The target is a DUF4440 domain-containing protein from Chloroflexota.

Target sequence: MTDAVEEAIESYNRWLKGFNDRDRVAMVDELHFPHLRLSGTNQMQVWNTAEDINAAFDEQTCKLKKEGWVRTDSDFIEAIQSGPDKVHLTMIQSRIHRDGGEYNQFQTLWVFIRNGGRWGVKFRSSFLVNATENTNFSALNDTST

Starting binder sequence: LPADVDEDGAAELFARLMRTKQPDEAIDLVIDFGPAYAKKHGLDPDKPLTTKQWQEMWKEYFK

Predicted starting complex, target first:
Amino acid sequence: MTDAVEEAIESYNRWLKGFNDRDRVAMVDELHFPHLRLSGTNQMQVWNTAEDINAAFDEQTCKLKKEGWVRTDSDFIEAIQSGPDKVHLTMIQSRIHRDGGEYNQFQTLWVFIRNGGRWGVKFRSSFLVNATENTNFSALNDTST
Amino acid sequence: LPADVDEDGAAELFARLMRTKQPDEAIDLVIDFGPAYAKKHGLDPDKPLTTKQWQEMWKEYFK
Repeated sequence: MTDAVEEAIESYNRWLKGFNDRDRVAMVDELHFPHLRLSGTNQMQVWNTAEDINAAFDEQTCKLKKEGWVRTDSDFIEAIQSGPDKVHLTMIQSRIHRDGGEYNQFQTLWVFIRNGGRWGVKFRSSFLVNATENTNFSALNDTST
Repeated sequence: LPADVDEDGAAELFARLMRTKQPDEAIDLVIDFGPAYAKKHGLDPDKPLTTKQWQEMWKEYFK
């Protein structure tokens, strides 16, 4: 594991802790802007600044709580490519319900960039719920439909 | 528009960059189309697109 890969994984873990604690500042500190997300329905989202994340944060928390979410776990974190200033991580994220079970699981690609002296995620590409029309690999995330 | 990429070629180039594990280049391609989209639609090309405008640009050039 290179220093760059270790640093990107540490940045991811700080973001994940912030996400689980609903700590907006901790999450935003691990992003680069403009920040892009390609959703599981192929919608591109762009947040131009940290304020765009801040504006959506409470709505996201409300939606997660309505789903019964209590935390997100990550497994199988792997650097599929890396260099001194870029790391591409893949992982499986699993959302955990307050009743104790996983209720959503998806693969995601995270593109980390070292810029301005810090690591941050620039882009996420995820397979989220309703990926029923995807290949065999994506079927693991939608076995209940 | 980025050099050597027209509107009709953007989606294919994005897909190729993602297939060849160059997602950082794929992102830069998307961002570089922002000013062209703004100009085409009567928007200020020096201002960032809104989230909704980014989605419409994505649909227009990359879907």

All structures and effects here are computed, not measured, and each outcome comes from comparing predicted interfaces.

What does the double edit P23I/W58F do to the starting binder?

Result: The calculation rates the two about equally, so the start remains the incumbent, the best design so far. In helix 2, I23 keeps proline's contacts with target H88, L109, V111 and F123. In helix 3, F58 still lies against target L38 and M44, but lacks tryptophan's ring NH and its hydrogen bond to the target's N42 backbone.

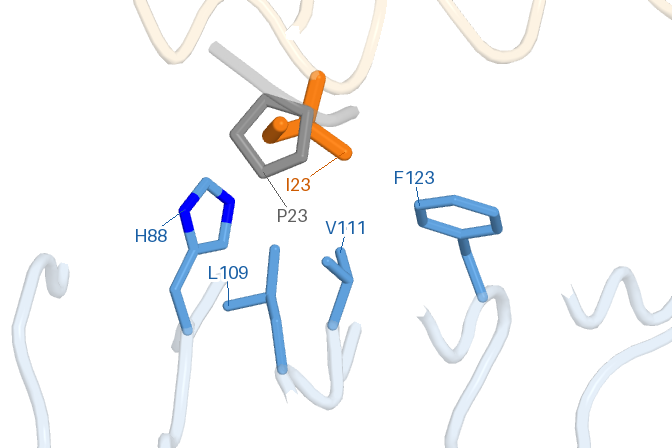
P23I beside target H88, L109, V111 and F123, with the old side chain gray, the new one orange and target residues blue. Dashes in these pictures mark polar contacts in a single prediction; a bond that most other predictions lack is treated as absent in the text.

How does an aromatic ring in helix 3, Q55F, fare?

Result: The mutant is strongly disfavored by the calculation. Q55 only grazes target M44 and Q45, and with phenylalanine the binder cannot be placed reliably. Such slight contacts do not explain the drop.

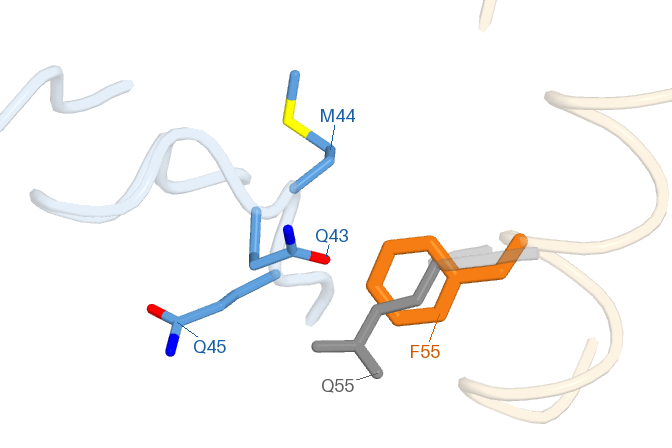
Q55F near target Q43, M44 and Q45.

What if K63Q removes the side-chain charge from the binder's last residue?

Result: A much stronger binder is expected, and it becomes the incumbent. Lysine hardly reaches target N42, whereas glutamine hydrogen-bonds to its backbone, so a neutral amide may suit this spot better. Binder I27 also gains contact with target K122.

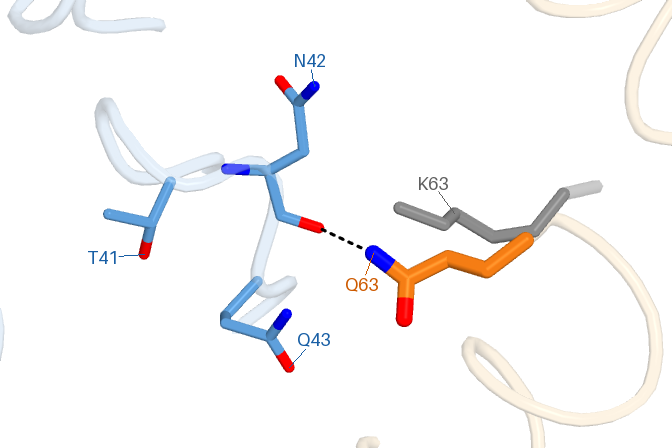
K63Q near target T41, N42 and Q43.

With Q63 in place, what comes of P23I/T51E?

Result: The calculation heavily disfavors the pair. I23 again keeps proline's partners, but E51 in helix 3 loses threonine's hydrogen bond to the target's V46 backbone and only brushes V46 and W47. Binder I27 also loses target K122. The missing bond is a plausible cause, though neither edit is tested alone.

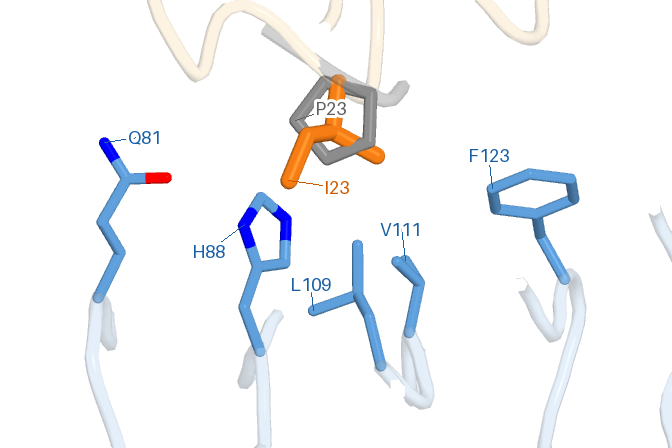
P23I among target Q81, H88, L109, V111 and F123.

Can the loop between the binder's first two helices take K21I?

Result: This mutant is expected to bind far more weakly. The K21 backbone hydrogen-bonds to target Q81, while the mutant has no dependable binding geometry. A beta-branched side chain may restrict the shape this loop needs.

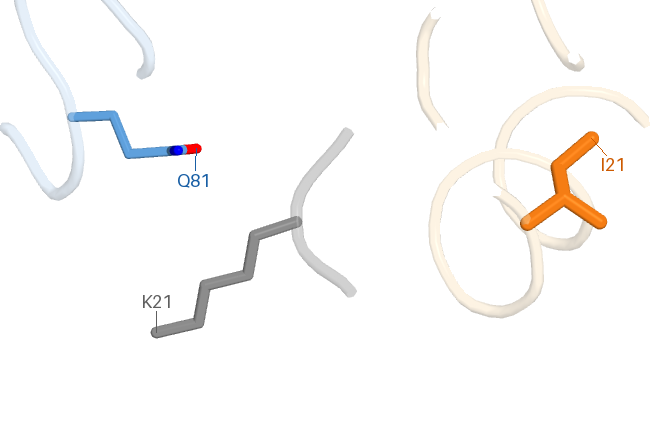
K21I, laid onto the earlier design's pose, near target Q81.

What happens when W58F is made alone on the incumbent?

Result: It is sharply disfavored by the calculation. W58 covers target L38 and M44 and bonds to the N42 backbone; with phenylalanine, the binder's placement becomes uncertain. The same edit was tolerated alongside P23I in the starting binder, so its cost appears to depend on the surrounding sequence.

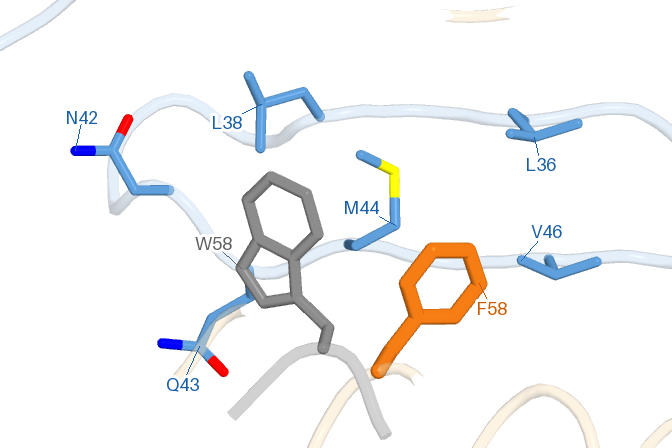
W58F with target L38, N42, M44 and their neighbors.

Is there room for a hydroxyl in helix 1, through F14Y?

Result: A much weaker binder is predicted. F14 rests against target L38 and M44, whereas tyrosine merely skims L38 and F123. Binder P23 also loses target F123. The polar hydroxyl probably fits poorly in this hydrophobic patch.

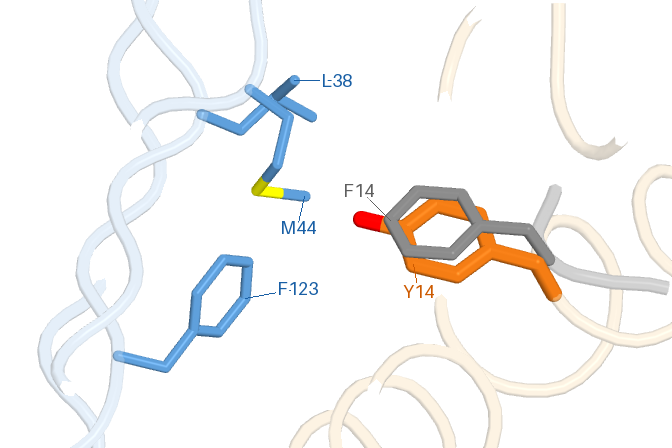
F14Y beside target L38, M44 and F123.

How about K21D/Q55M, which reverses a loop charge and makes helix 3 more hydrophobic?

Result: The calculation disfavors this mutant by a wide margin. The incumbent has the K21 backbone bond to target Q81 and a faint contact from Q55 to target M44. The mutant yields no trustworthy complex, and the two effects cannot be separated.

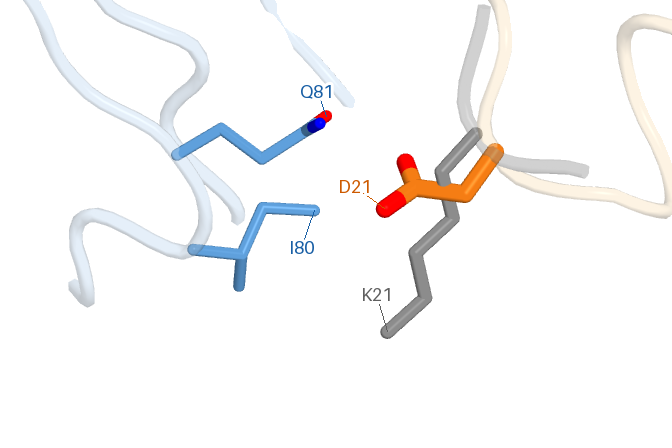
K21D, superimposed on the earlier design's pose, near target I80 and Q81.

Does V5D, in the binder's opening loop, matter?

Result: Binding is expected to be far weaker. V5 has no persistent contact with the target, yet aspartate leaves the binding mode unresolved. The contacts offer no explanation; the charge might disturb the binder's own fold.

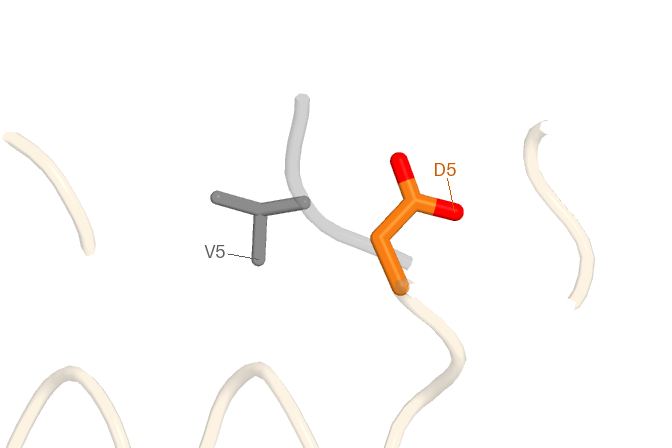
V5D laid onto the earlier design's pose, with no target residue close enough to draw.

What follows from D24H/L49I, in helix 2 and the loop before helix 3?

Result: The pair is strongly disfavored by the calculation. In the incumbent, D24 forms a salt bridge with target K86, and the L49 backbone bonds to target N48. The mutant cannot be positioned with confidence. Losing the negative charge may be responsible, but L49I could contribute.

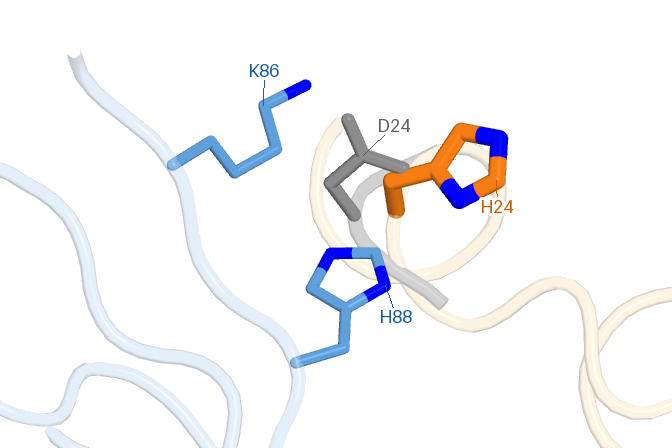
D24H, overlaid on the earlier design's pose, beside target K86 and H88.

What if T51F/Q63G replaces two polar side chains?

Result: The expectation is a far weaker binder. T51 and Q63 hydrogen-bond to the target backbone at V46 and N42, respectively. Neither replacement has a side chain able to do so, and no reliable arrangement emerges. Either edit could be at fault.

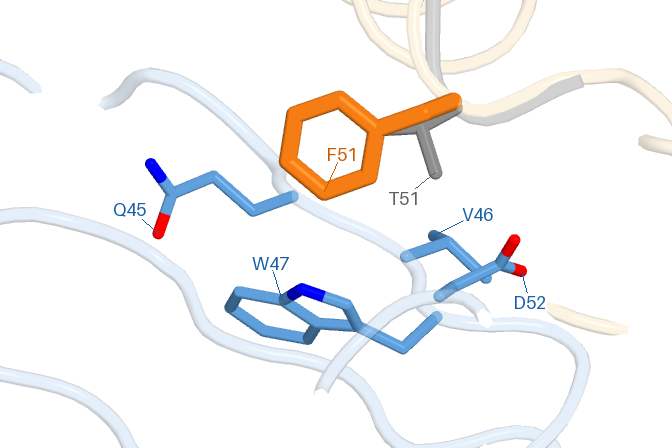
T51F near target Q45, V46, W47 and D52.

Does moving a side-chain branch in helix 2, with I31L, make a difference?

Result: The edit is favored by the calculation and joins K63Q in the incumbent. Leucine keeps the contact with target L36 and adds P34, suggesting that its shape covers this nonpolar surface better. Binder D24 loses its packing against target K86.

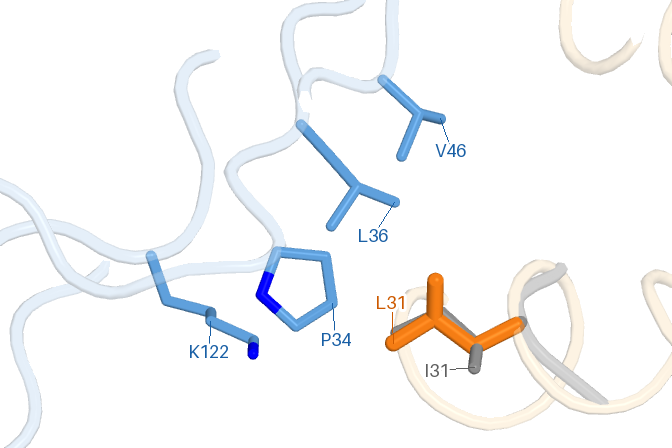
I31L beside target P34, L36, V46 and K122.

How does K21G/A36V, in the loop after helix 1 and in helix 2, compare?

Result: This mutant is expected to be a stronger binder, and both edits are carried forward. G21 only grazes target Q81, giving up lysine's packing and backbone bond, while binder D24 regains its packing against target K86. Binder position 36 has no lasting target contact before or after. Loop flexibility or internal packing may help, but neither edit can be credited alone.

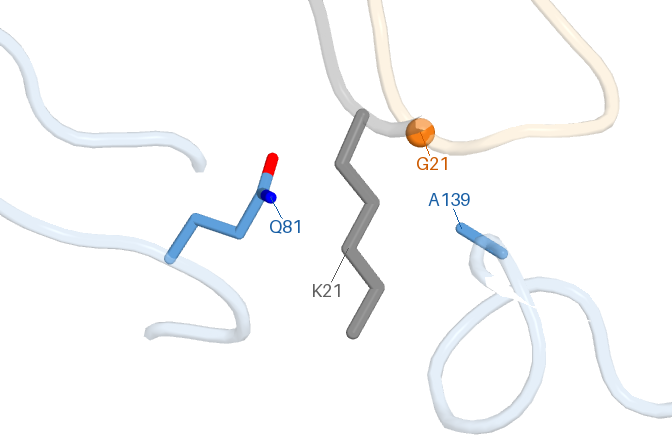
K21G near target Q81 and A139.

What does shortening two binder side chains with L31V/Q63N do?

Result: The calculation disfavors it. V31 holds target L36 but loses P34, and N63 gives up what are by now only light contacts with target N42 and Q43. Shorter reach at either site may be the cause, even though binder G21 gains a backbone bond to target Q81.

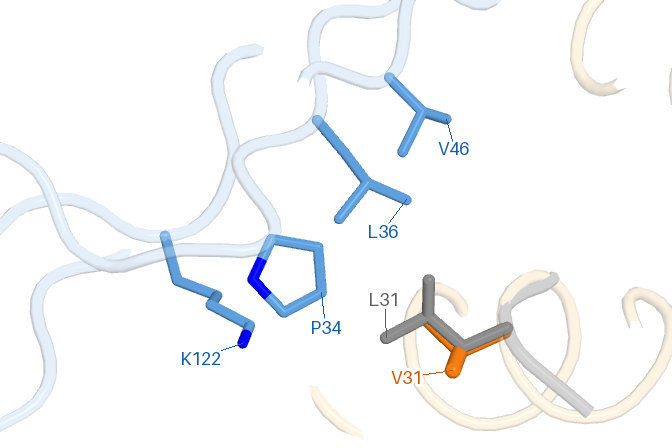
L31V beside target P34, L36, V46 and K122.

And if the loop glycine gains an amide, with G21N?

Result: Predicted binding is essentially unchanged, so G21 stays. Asparagine hydrogen-bonds to target Q81, which glycine scarcely meets. An added hydrogen bond need not improve a design, perhaps because it replaces bonds to water.

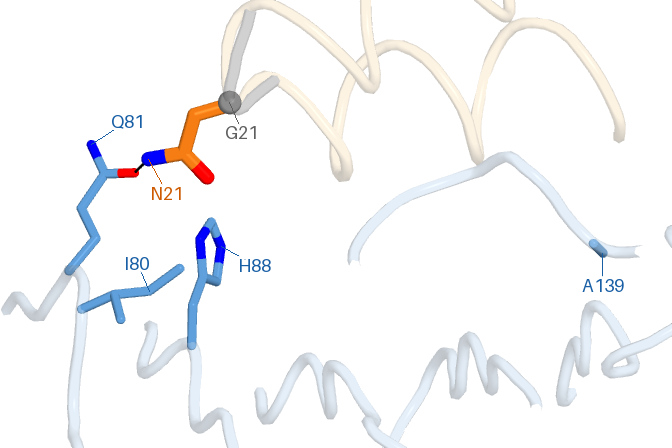
G21N near target I80, Q81, H88 and A139.

Can isoleucine stand in for methionine in helix 1, as M18I?

Result: The mutant is expected to be a weaker binder. Both side chains sit against target F123, so the contacts do not explain the difference. Flexible, unbranched methionine may follow the ring more closely.

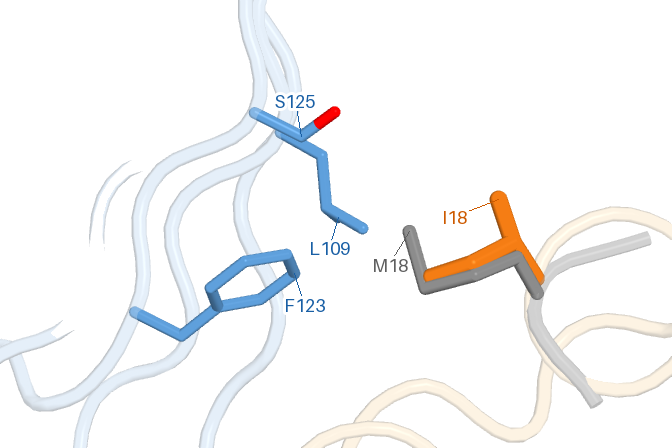
M18I beside target L109, F123 and S125.

What about the neighboring edit, R19N?

Result: The calculation has no real preference, and R19 is retained. Arginine just brushes target L140 and asparagine makes no consistent contact, which suggests a peripheral position.

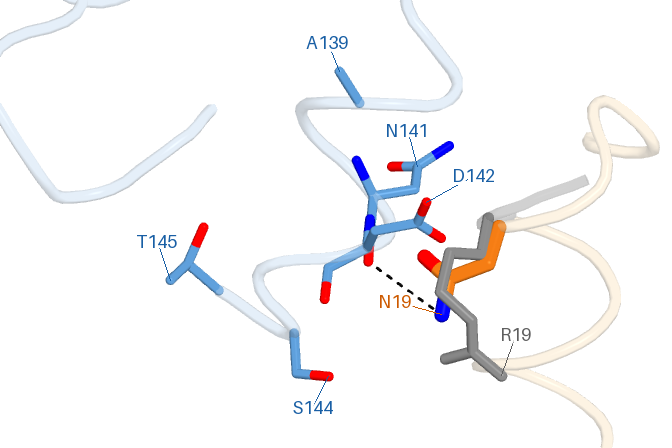
R19N near target A139, N141, D142, S144 and T145.

How does the binder respond to a smaller hydrophobic residue, F14V?

Result: It is predicted to bind much more weakly. Valine loses the ring's contacts with target L38 and M44, although binder T51 recovers its bond to the target's V46 backbone. Together with F14Y, this suggests the site needs both reach and a nonpolar tip.

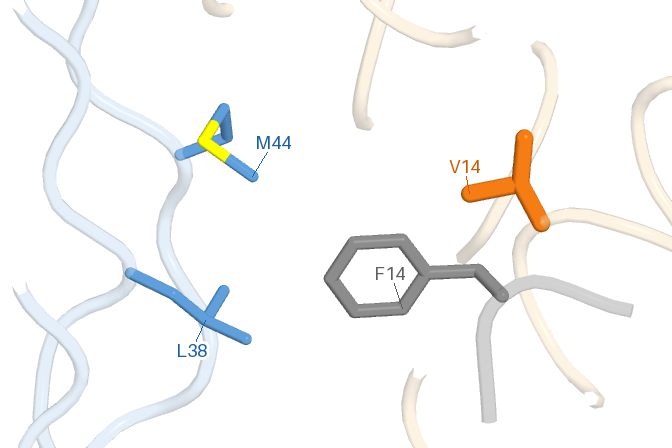
F14V beside target L38 and M44.

What does a larger side chain in helix 2, I27F, bring?

Result: This edit is disfavored by the calculation. F27 keeps target L36 and F123 and trades V111 and K122 for L38, M44 and S125. Binder G21, L31 and T51 gain contacts too, but binder F14 loses target M44, and binder M18 and P23 lose target F123. The ring seems to displace its neighbors from useful positions.

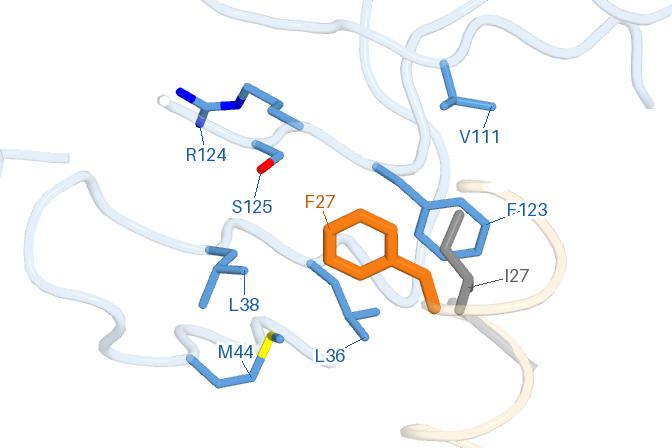
I27F among target L36, L38, M44, V111, F123 and S125.

The best design overall carries K21G/I31L/A36V/K63Q and is expected to be a much stronger binder than the start, with a confidently predicted interface.

Final sequence: LPADVDEDGAAELFARLMRTGQPDEAIDLVLDFGPVYAKKHGLDPDKPLTTKQWQEMWKEYFQ

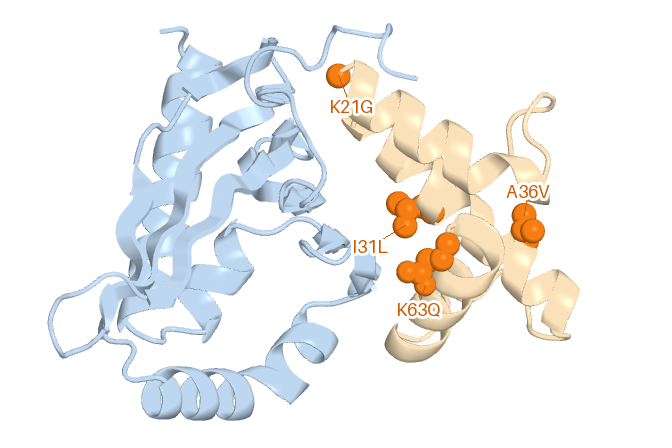
The final complex, with the target pale blue, the binder pale orange and side chains that differ from the start as orange spheres.

The predictions favor a binder that fits hydrophobic side chains closely against the target's strands. Binder F14 and W58 cover target L38 and M44, while binder M18, P23 and I27 surround target F123. Binder I27, V30 and L31 meet target L36, with leucine also reaching target P34. The preferred choices are phenylalanine at 14, methionine at 18, isoleucine at 27, leucine at 31 and, at least with Q63 present, tryptophan at 58.

Polar contacts border this core. The acidic binder D24 pairs with target K86 and H88, binder W54 and the L49 backbone bond to target N48, and binder W58 bonds to the target's N42 backbone. Glutamine is favored over lysine at binder position 63, although its hydrogen bond does not persist, and glycine or asparagine serves at 21.

The predictions argue against shrinking or hydroxylating binder F14, and against phenylalanine at 27 or 55, isoleucine at 18 or 21, and aspartate at 5. Replacing binder D24 or T51 also looks risky, though that evidence comes only from paired edits.